# Designing a minibinder for the human V_segment translation product

Target sequence: GAVVSQHPSRVIVKSGTSVKIECRSLDFQATTMFWYRQFPKQSLMLMATSNEGSKATYEQGVEKDKFLINHASLTLSTLTVTSAHPEDSGFYICSALAGSGSSTDTQYFGPGTRLTVL

Starting binder sequence: MDEEELEVLAWFREQLAQHPGPFSREQLEGLIEESESQGLSPRQRQALRELLEVTLRAWEAYAARRRQ

Predicted starting complex, target first:
């Protein structure tokens, strides 16, 4: 059935390291995926919309040169946190918008990735 | 997210996977609200509300892009 996976589930890096997080749709294709983040003790917030074949759209206040999104195929979007800092630590989730059936309204969420930057 | 919040995320993902898609906005809100009555802790209810809010926010962003 339709499932979204994320890899890695958890990652710990030193400051200055660039980190890549994968969001993969299984058993369906997605021209649109979404990236969310939750900093410690804060609300979950939408970061960006990932689009196949075009540039990602970023929410206000999200640095597009720091949070690089590549929608590499109809089943894969990657988020790269460039030169990670401790302030980037948090929980990163994606969702994918299914194009199956008659609607693109259904979203499938990934299990999340916990990023810890030392 | 702590362990209780991750359990809600896992439950939410499972509900979406089992529901014969596609969801309307109203169906998603109804599903989430019905599930809140199943004895969720205050922290779990907050996590569920946040998941609903970001789902709706993402749909708004998607719709806005398509109108361009």
């Amino acid at each position: 059935g339709a499932v979204v996976s994320q890899h890695p589930s958890r990652v710990i890096v030193k400051s200055g390291t660039s980190v890549k997080i994968e969001c993969r749709s299984l058993d369906f294709q997605a021209t649109t995926m979404f990236w969310y983040r939750q900093f410690p003790k804060q609300s979950l917030m939408l970061m960006a919309t990932s689009n196949e074949g075009s540039k990602a759209t970023y929410e206000q206040g999200v640095e597009k040169d720091k949070f690089l999104i590549n929608h590499a195929s109809l089943t894969l979007s990657t988020l790269t946190v460039t030169s990670a800092h401790p302030e980037d630590s948090g929980f990163y989730i994606c969702s994918a918008l299914a194009g199956s059936g008659s609607s693109t309204d259904t979203q499938y969420f990934g299990p999340g990735t916990r990023l810890t930057v030392l | 997210m702590d362990e209780e919040e991750l359990e809600v995320l896992a439950w939410f993902r499972e509900q979406l996977a089992q529901h014969p898609g596609p969801f309307s906005r109203e169906q998603l809100e109804g599903l989430i609200e019905e599930s809140e009555s199943q004895g969720l802790s205050p922290r779990q209810r907050q996590a569920l509300r946040e998941l609903l809010e970001v789902t709706l926010r993402a749909w708004e962003a998607y719709a806005a892009r398509r109108r361009q």

All structures and outcomes here come from a structural model, and although plausible, none has been checked by experiment.

## Helices 1 and 3 against the target's strands

What does E50A+A58L do to the starting binder, our first parent sequence?

Predicted affinity falls sharply. In the parent's helix 3, E50 hydrogen-bonds to target Q38 and the backbone of target L44, while A58 rests against target F34 and Y36. The new design cannot be placed reliably. Alanine cannot make those bonds and leucine may crowd the rings, so either change could be responsible.

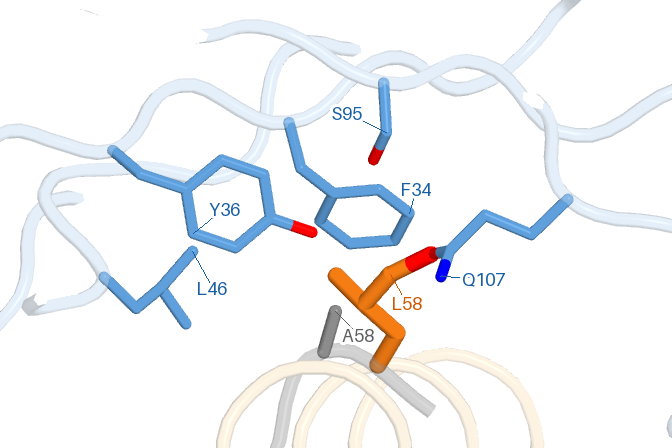
A58L near target F34, Y36 and L46, with the old side chain gray, the new one orange and target residues blue. Throughout, dashed lines are the polar contacts of just the one model drawn; the description keeps to bonds found in a majority of the models.

How does F12Y+L51A compare with the parent?

It ranks much lower. The binder shifts: position 12 in helix 1 loses target F109, and binder M1 leaves target Q38, F91 and I93. L51 in helix 3 only grazed target L44 and F109, but its bulk may have helped brace the helices.

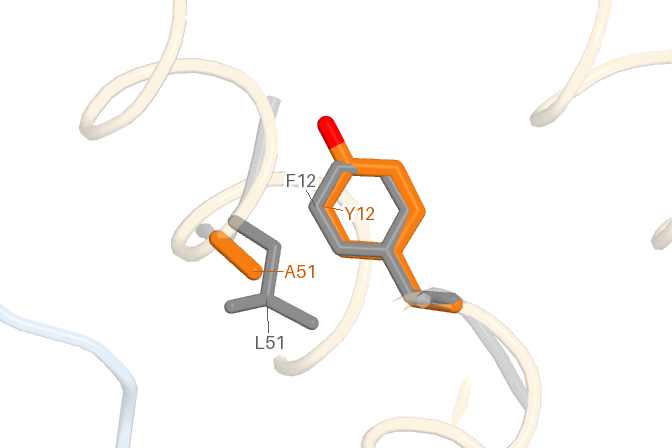
L51A and F12Y, with the old binder overlaid on the new pose and no target residue close enough to draw.

What follows from L16Q+R57Q?

The pair is predicted to be deleterious. In helix 1, Q16 stays against target Y108 and adds a hydrogen bond to the backbone of target Q107. In helix 3, Q57 keeps touching target L46 but loses arginine's salt bridge to target E59. The new bond may not repay the lost charge pair and hydrophobic side chain.

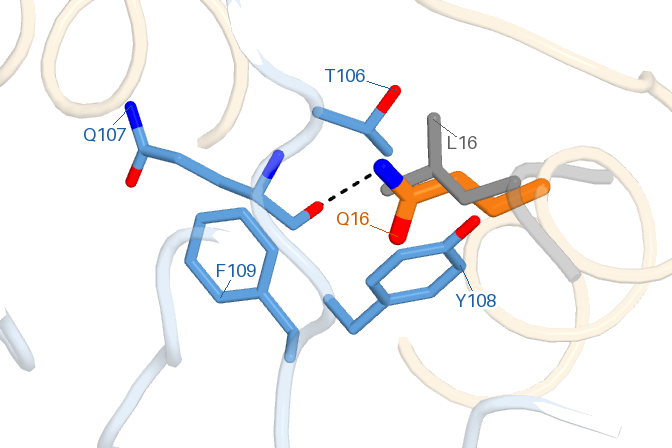
L16Q near target T106, Q107, Y108 and F109.

Where does L6R+R65F rank?

It ranks far below the parent. L6 in helix 1 lay against target F91, whereas arginine brings a positive charge near target R114, probably causing repulsion. In helix 3, F65 still touches target N51 but cannot keep arginine's hydrogen bonds to target S54 and T57.

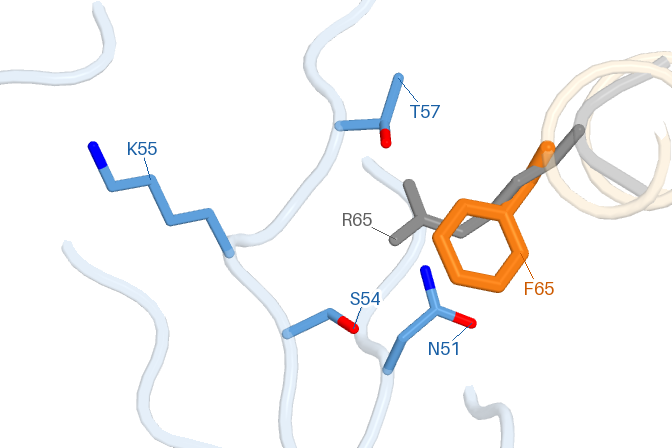
R65F near target N51, S54, K55 and T57.

## The binder's first loop and helix 1

What is the effect of F23K+S35A?

Predicted affinity rises, and this design becomes the parent sequence. Loop residue F23 touched target T106 and bonded to it through the backbone; K23 instead makes a backbone-to-backbone hydrogen bond with target T104. Position 35 in helix 2 has no lasting target contact either way. Lysine may suit this polar loop, and alanine favors helices, but their contributions cannot be separated.

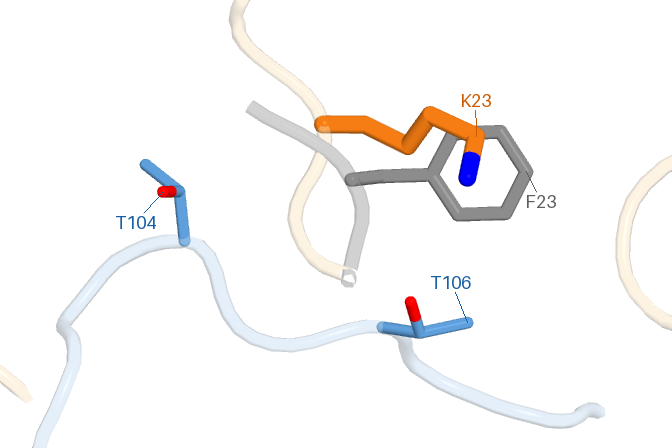
F23K near target T104 and T106.

How does the new parent respond to R13S+A58W?

The changes are predicted to be strongly deleterious. R13 in helix 1 hydrogen-bonded to the backbone of target V4 and F109 and lay along target F109, G110 and P111. No dependable pose emerges now. Serine is probably too short for that role, and tryptophan may be too large against target F34 and Y36.

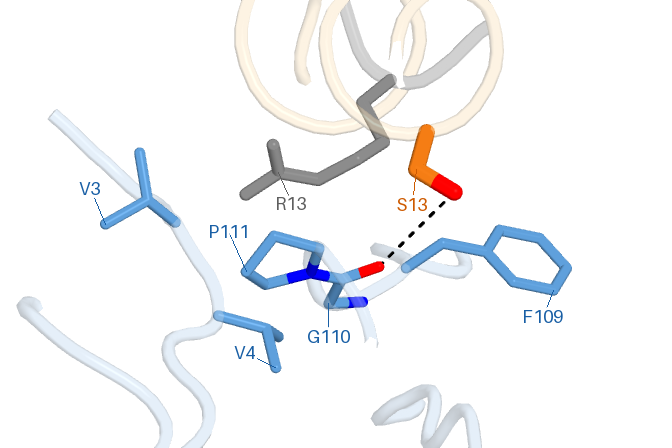
R13S near target V4, F109, G110 and P111.

What happens with M1L+A17V+P20G?

The design ranks much lower, and its placement is uncertain. Binder M1 nestled against target F91 and I93, its backbone bonding to target Q38 and R114. Binder A17 and P20 only brushed the target. Branched leucine may fit less well than flexible methionine, though valine could also weaken helix 1 and glycine loosen the loop.

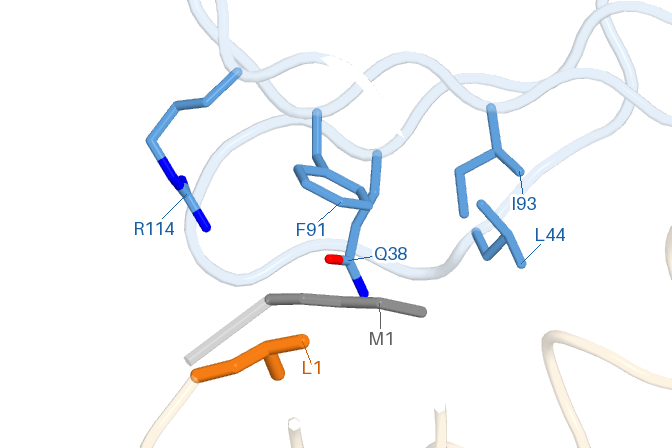
M1L near target Q38, F91, I93 and R114, overlaid on the earlier design's pose.

How does R13E+L16I fare?

Predicted affinity falls steeply. Binder E13 touches target Y108 and F109 but loses both hydrogen bonds, as expected when an acceptor replaces a donor facing backbone carbonyls. Binder position 16 loses its packing on target F109, and binder L9 slips off target F91 and P111.

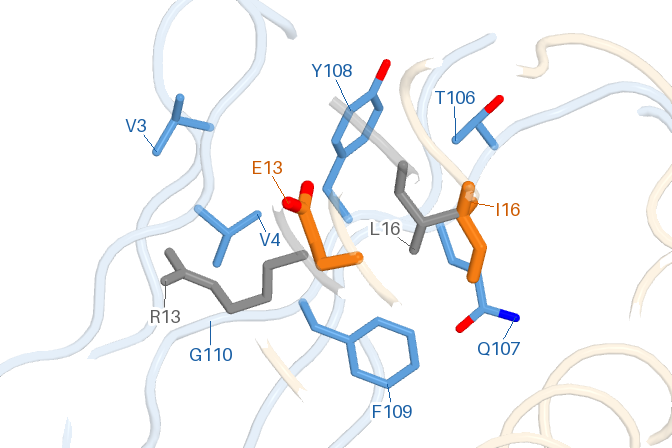
R13E and L16I near target V4, Q107, Y108 and F109.

What does F12Y+S24T bring?

It is predicted to be beneficial and becomes the parent sequence. Binder Y12 lies against target F109 just as phenylalanine did, and loop position 24 stays clear of the target, so the contacts do not explain the gain. Tyrosine's tolerance here points to L51A as the earlier problem in F12Y+L51A, although the parent differed.

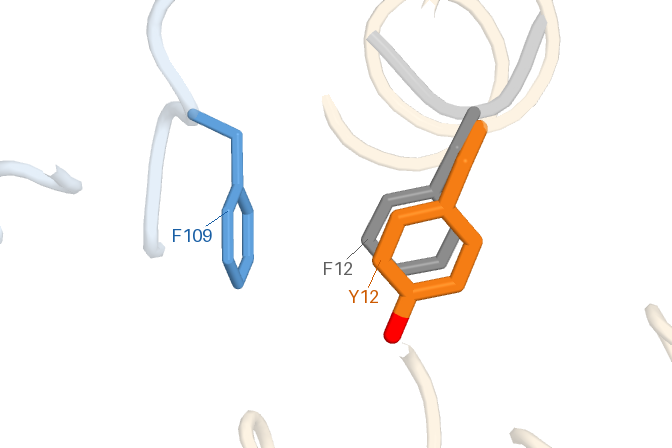
F12Y beside target F109.

## Helix 3 and the surrounding positions

What comes of E50R+R65F?

This design ranks lower. Binder R50 retains the hydrogen bond to the backbone of target L44 but loses those to target Q38 and S43. Binder F65 again gives up the bonds to target S54 and T57. Both losses plausibly matter.

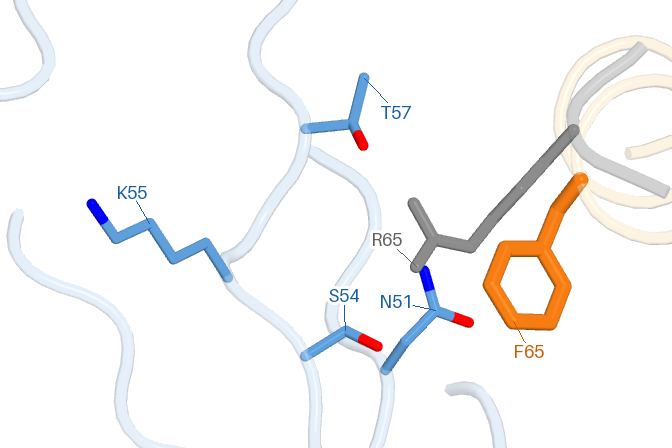
R65F beside target N51, S54 and T57.

How does P22L+E34A+L40W compare?

It ranks higher, and all three changes carry into the parent sequence. Loop position 22 loses its contact with target D105, and neither position 34 in helix 2 nor loop position 40 steadily touches the target. However, binder K23 gains a salt bridge to target D105, and binder W59 reaches target T106. The benefit may be indirect, perhaps because removing proline lets the loop rearrange.

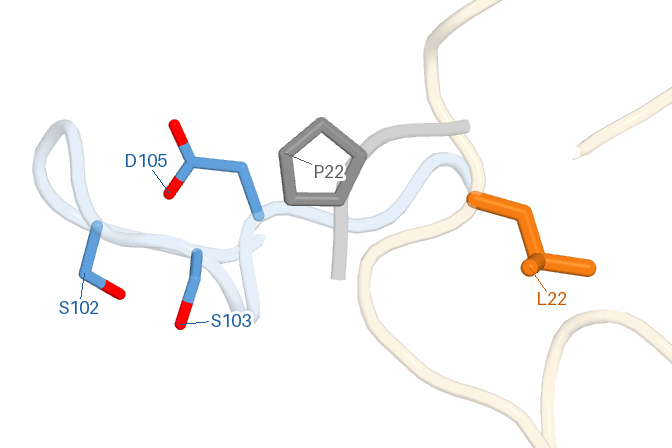
P22L near target S102, S103 and D105.

What is predicted for L6F+L51N?

Predicted affinity falls a long way. Binder L6 and L51 lay against target F91 and L44 respectively, and the model now finds no convincing arrangement. Phenylalanine may be too bulky at the first site, or asparagine too polar at the second.

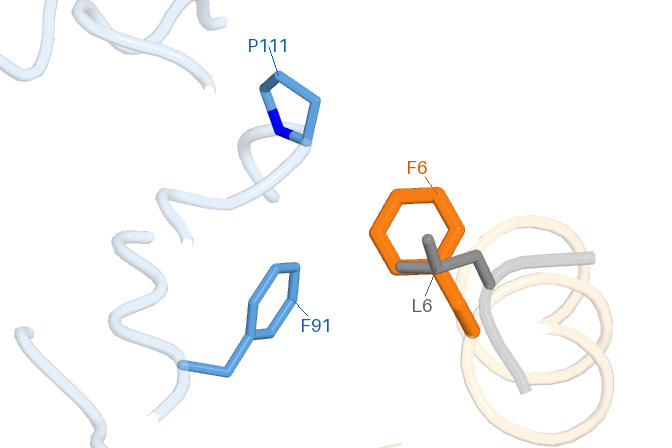
L6F near target F91 and P111.

What effect does S37G+W59F have?

It is predicted to be about neutral, and the parent stays. In helix 3, F59 keeps tryptophan's contacts with target L97 and Q107 but not those with target D105 and T106. Position 37 in helix 2 remains off the interface. A smaller aromatic ring appears sufficient at 59.

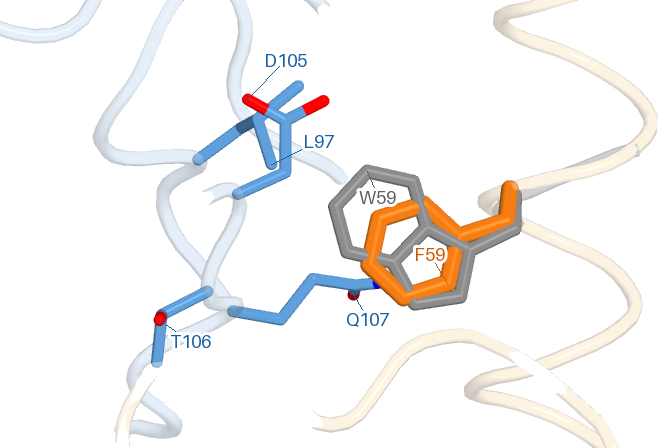
W59F near target L97, D105, T106 and Q107.

## The target surface around F91 and F109

Where does M1L+L9D+A61D land?

It ranks far lower, with no trustworthy pose. L9 in helix 1 covered target F91 and P111, a hydrophobic patch ill suited to aspartate. A61 in helix 3 skimmed target E59, which could repel another acid. M1L recurs here, but again its own effect is unknown.

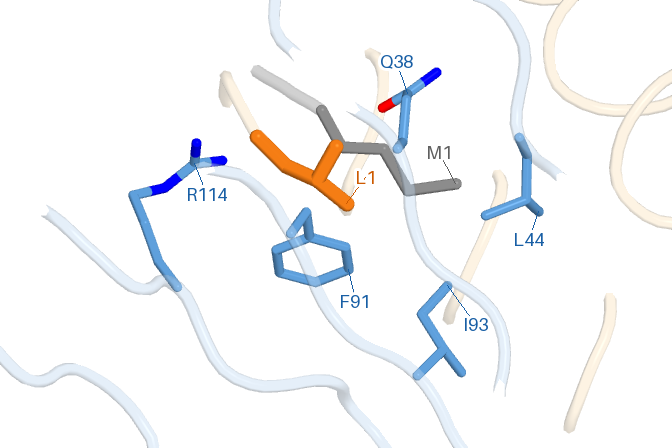
M1L near target Q38, F91, I93 and R114, overlaid on the earlier design's pose.

How does L9F+A17R+S37G turn out?

Predicted affinity holds roughly steady, so the parent is retained. Binder F9 keeps target F91 and P111 and adds target I93 and F109, while binder M1 loses target I93. Binder R17 touches target Y108 as alanine did. The larger ring may merely take over surface from the methionine.

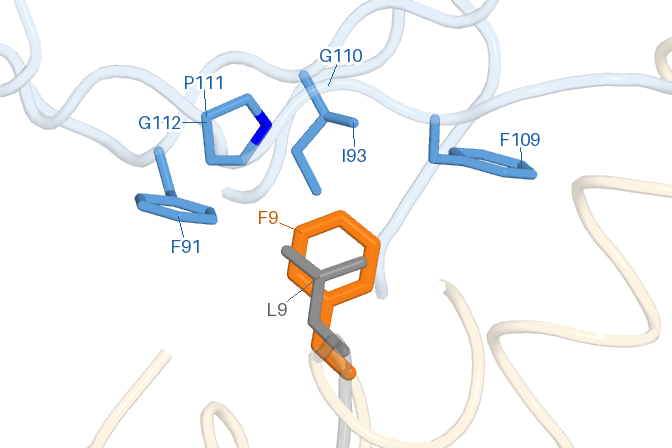
L9F near target F91, I93, F109 and P111.

What does L16A+A58V do?

The pair is predicted to be highly deleterious. Binder A16 no longer reaches target F109. Binder V58 keeps target F34 and Y36 and adds target L46, but its neighbors V54 and T55 lose target M45 and F109 respectively. Alanine may leave a gap, while valine may nudge helix 3 out of position.

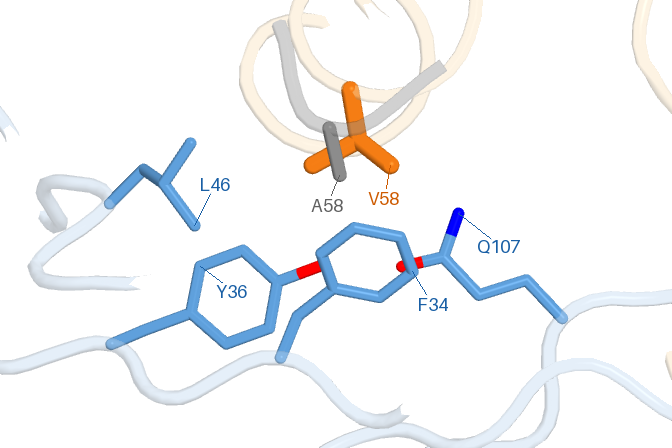
A58V near target F34, Y36, L46 and Q107.

What is the result of L9I+Y12E+A17M?

Predicted affinity falls markedly. Binder I9 keeps target F91 but loses target P111, E12 leaves target F109, and M17 leaves target Y108. The binder shifts, breaking M1's bonds to target Q38 and R114. Replacing an aromatic ring with a charge at 12 is a likely contributor.

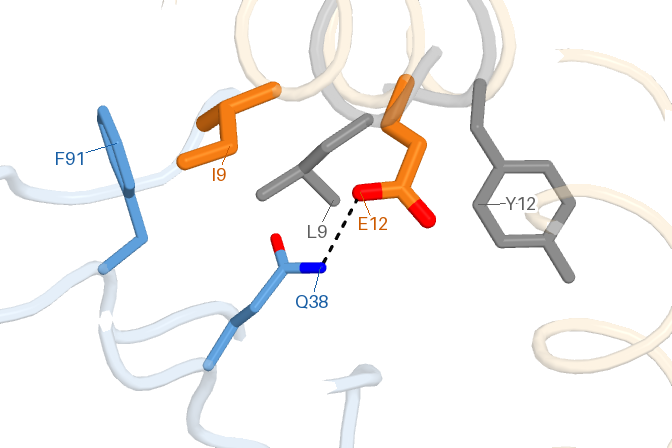
L9I and Y12E near target Q38 and F91, with the old binder overlaid on the new pose.

## The complex as a whole

The best design carries F12Y+P22L+F23K+S24T+E34A+S35A+L40W. It ranks far above the start, and its interface is modelled with confidence.

Final binder sequence: MDEEELEVLAWYREQLAQHPGLKTREQLEGLIEAAESQGWSPRQRQALRELLEVTLRAWEAYAARRRQ

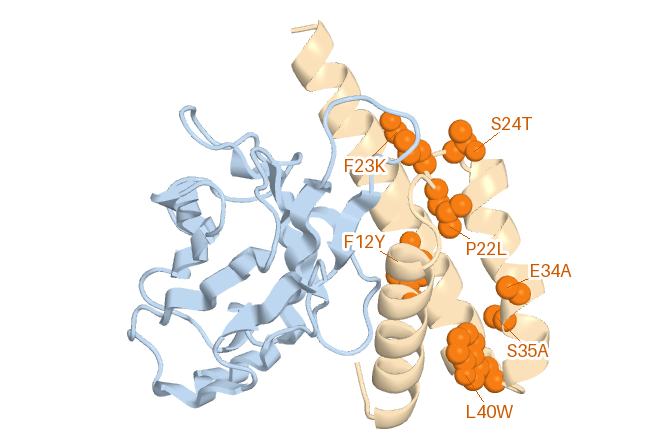
The final complex, with the target pale blue, the binder pale orange and side chains that differ from the start as orange spheres.

Because changes always came in groups, preferences at single positions are inferences. The predictions favor a hydrophobic face on the binder: M1, L6 and leucine or phenylalanine at 9 around target F91, with an aromatic at 12 and leucine at 16 against target F109. Helix 3 continues that face with L51 and V54 on target L44, a small A58 against target F34 and Y36, and aromatics at 59 and 62 near target L97.

They also favor matched polar partners: binder R13 for the backbone of target V4 and F109, K23 for target D105, E50 for target Q38, R57 for target E59, and R65 for target S54 and T57. They disfavor charges at binder positions 6, 9 and 12, shrinking L16 or L51, enlarging A58, and removing these polar partners. The predicted gains leave the hydrophobic face almost intact and come with changes mainly in the binder's loops and helix 2.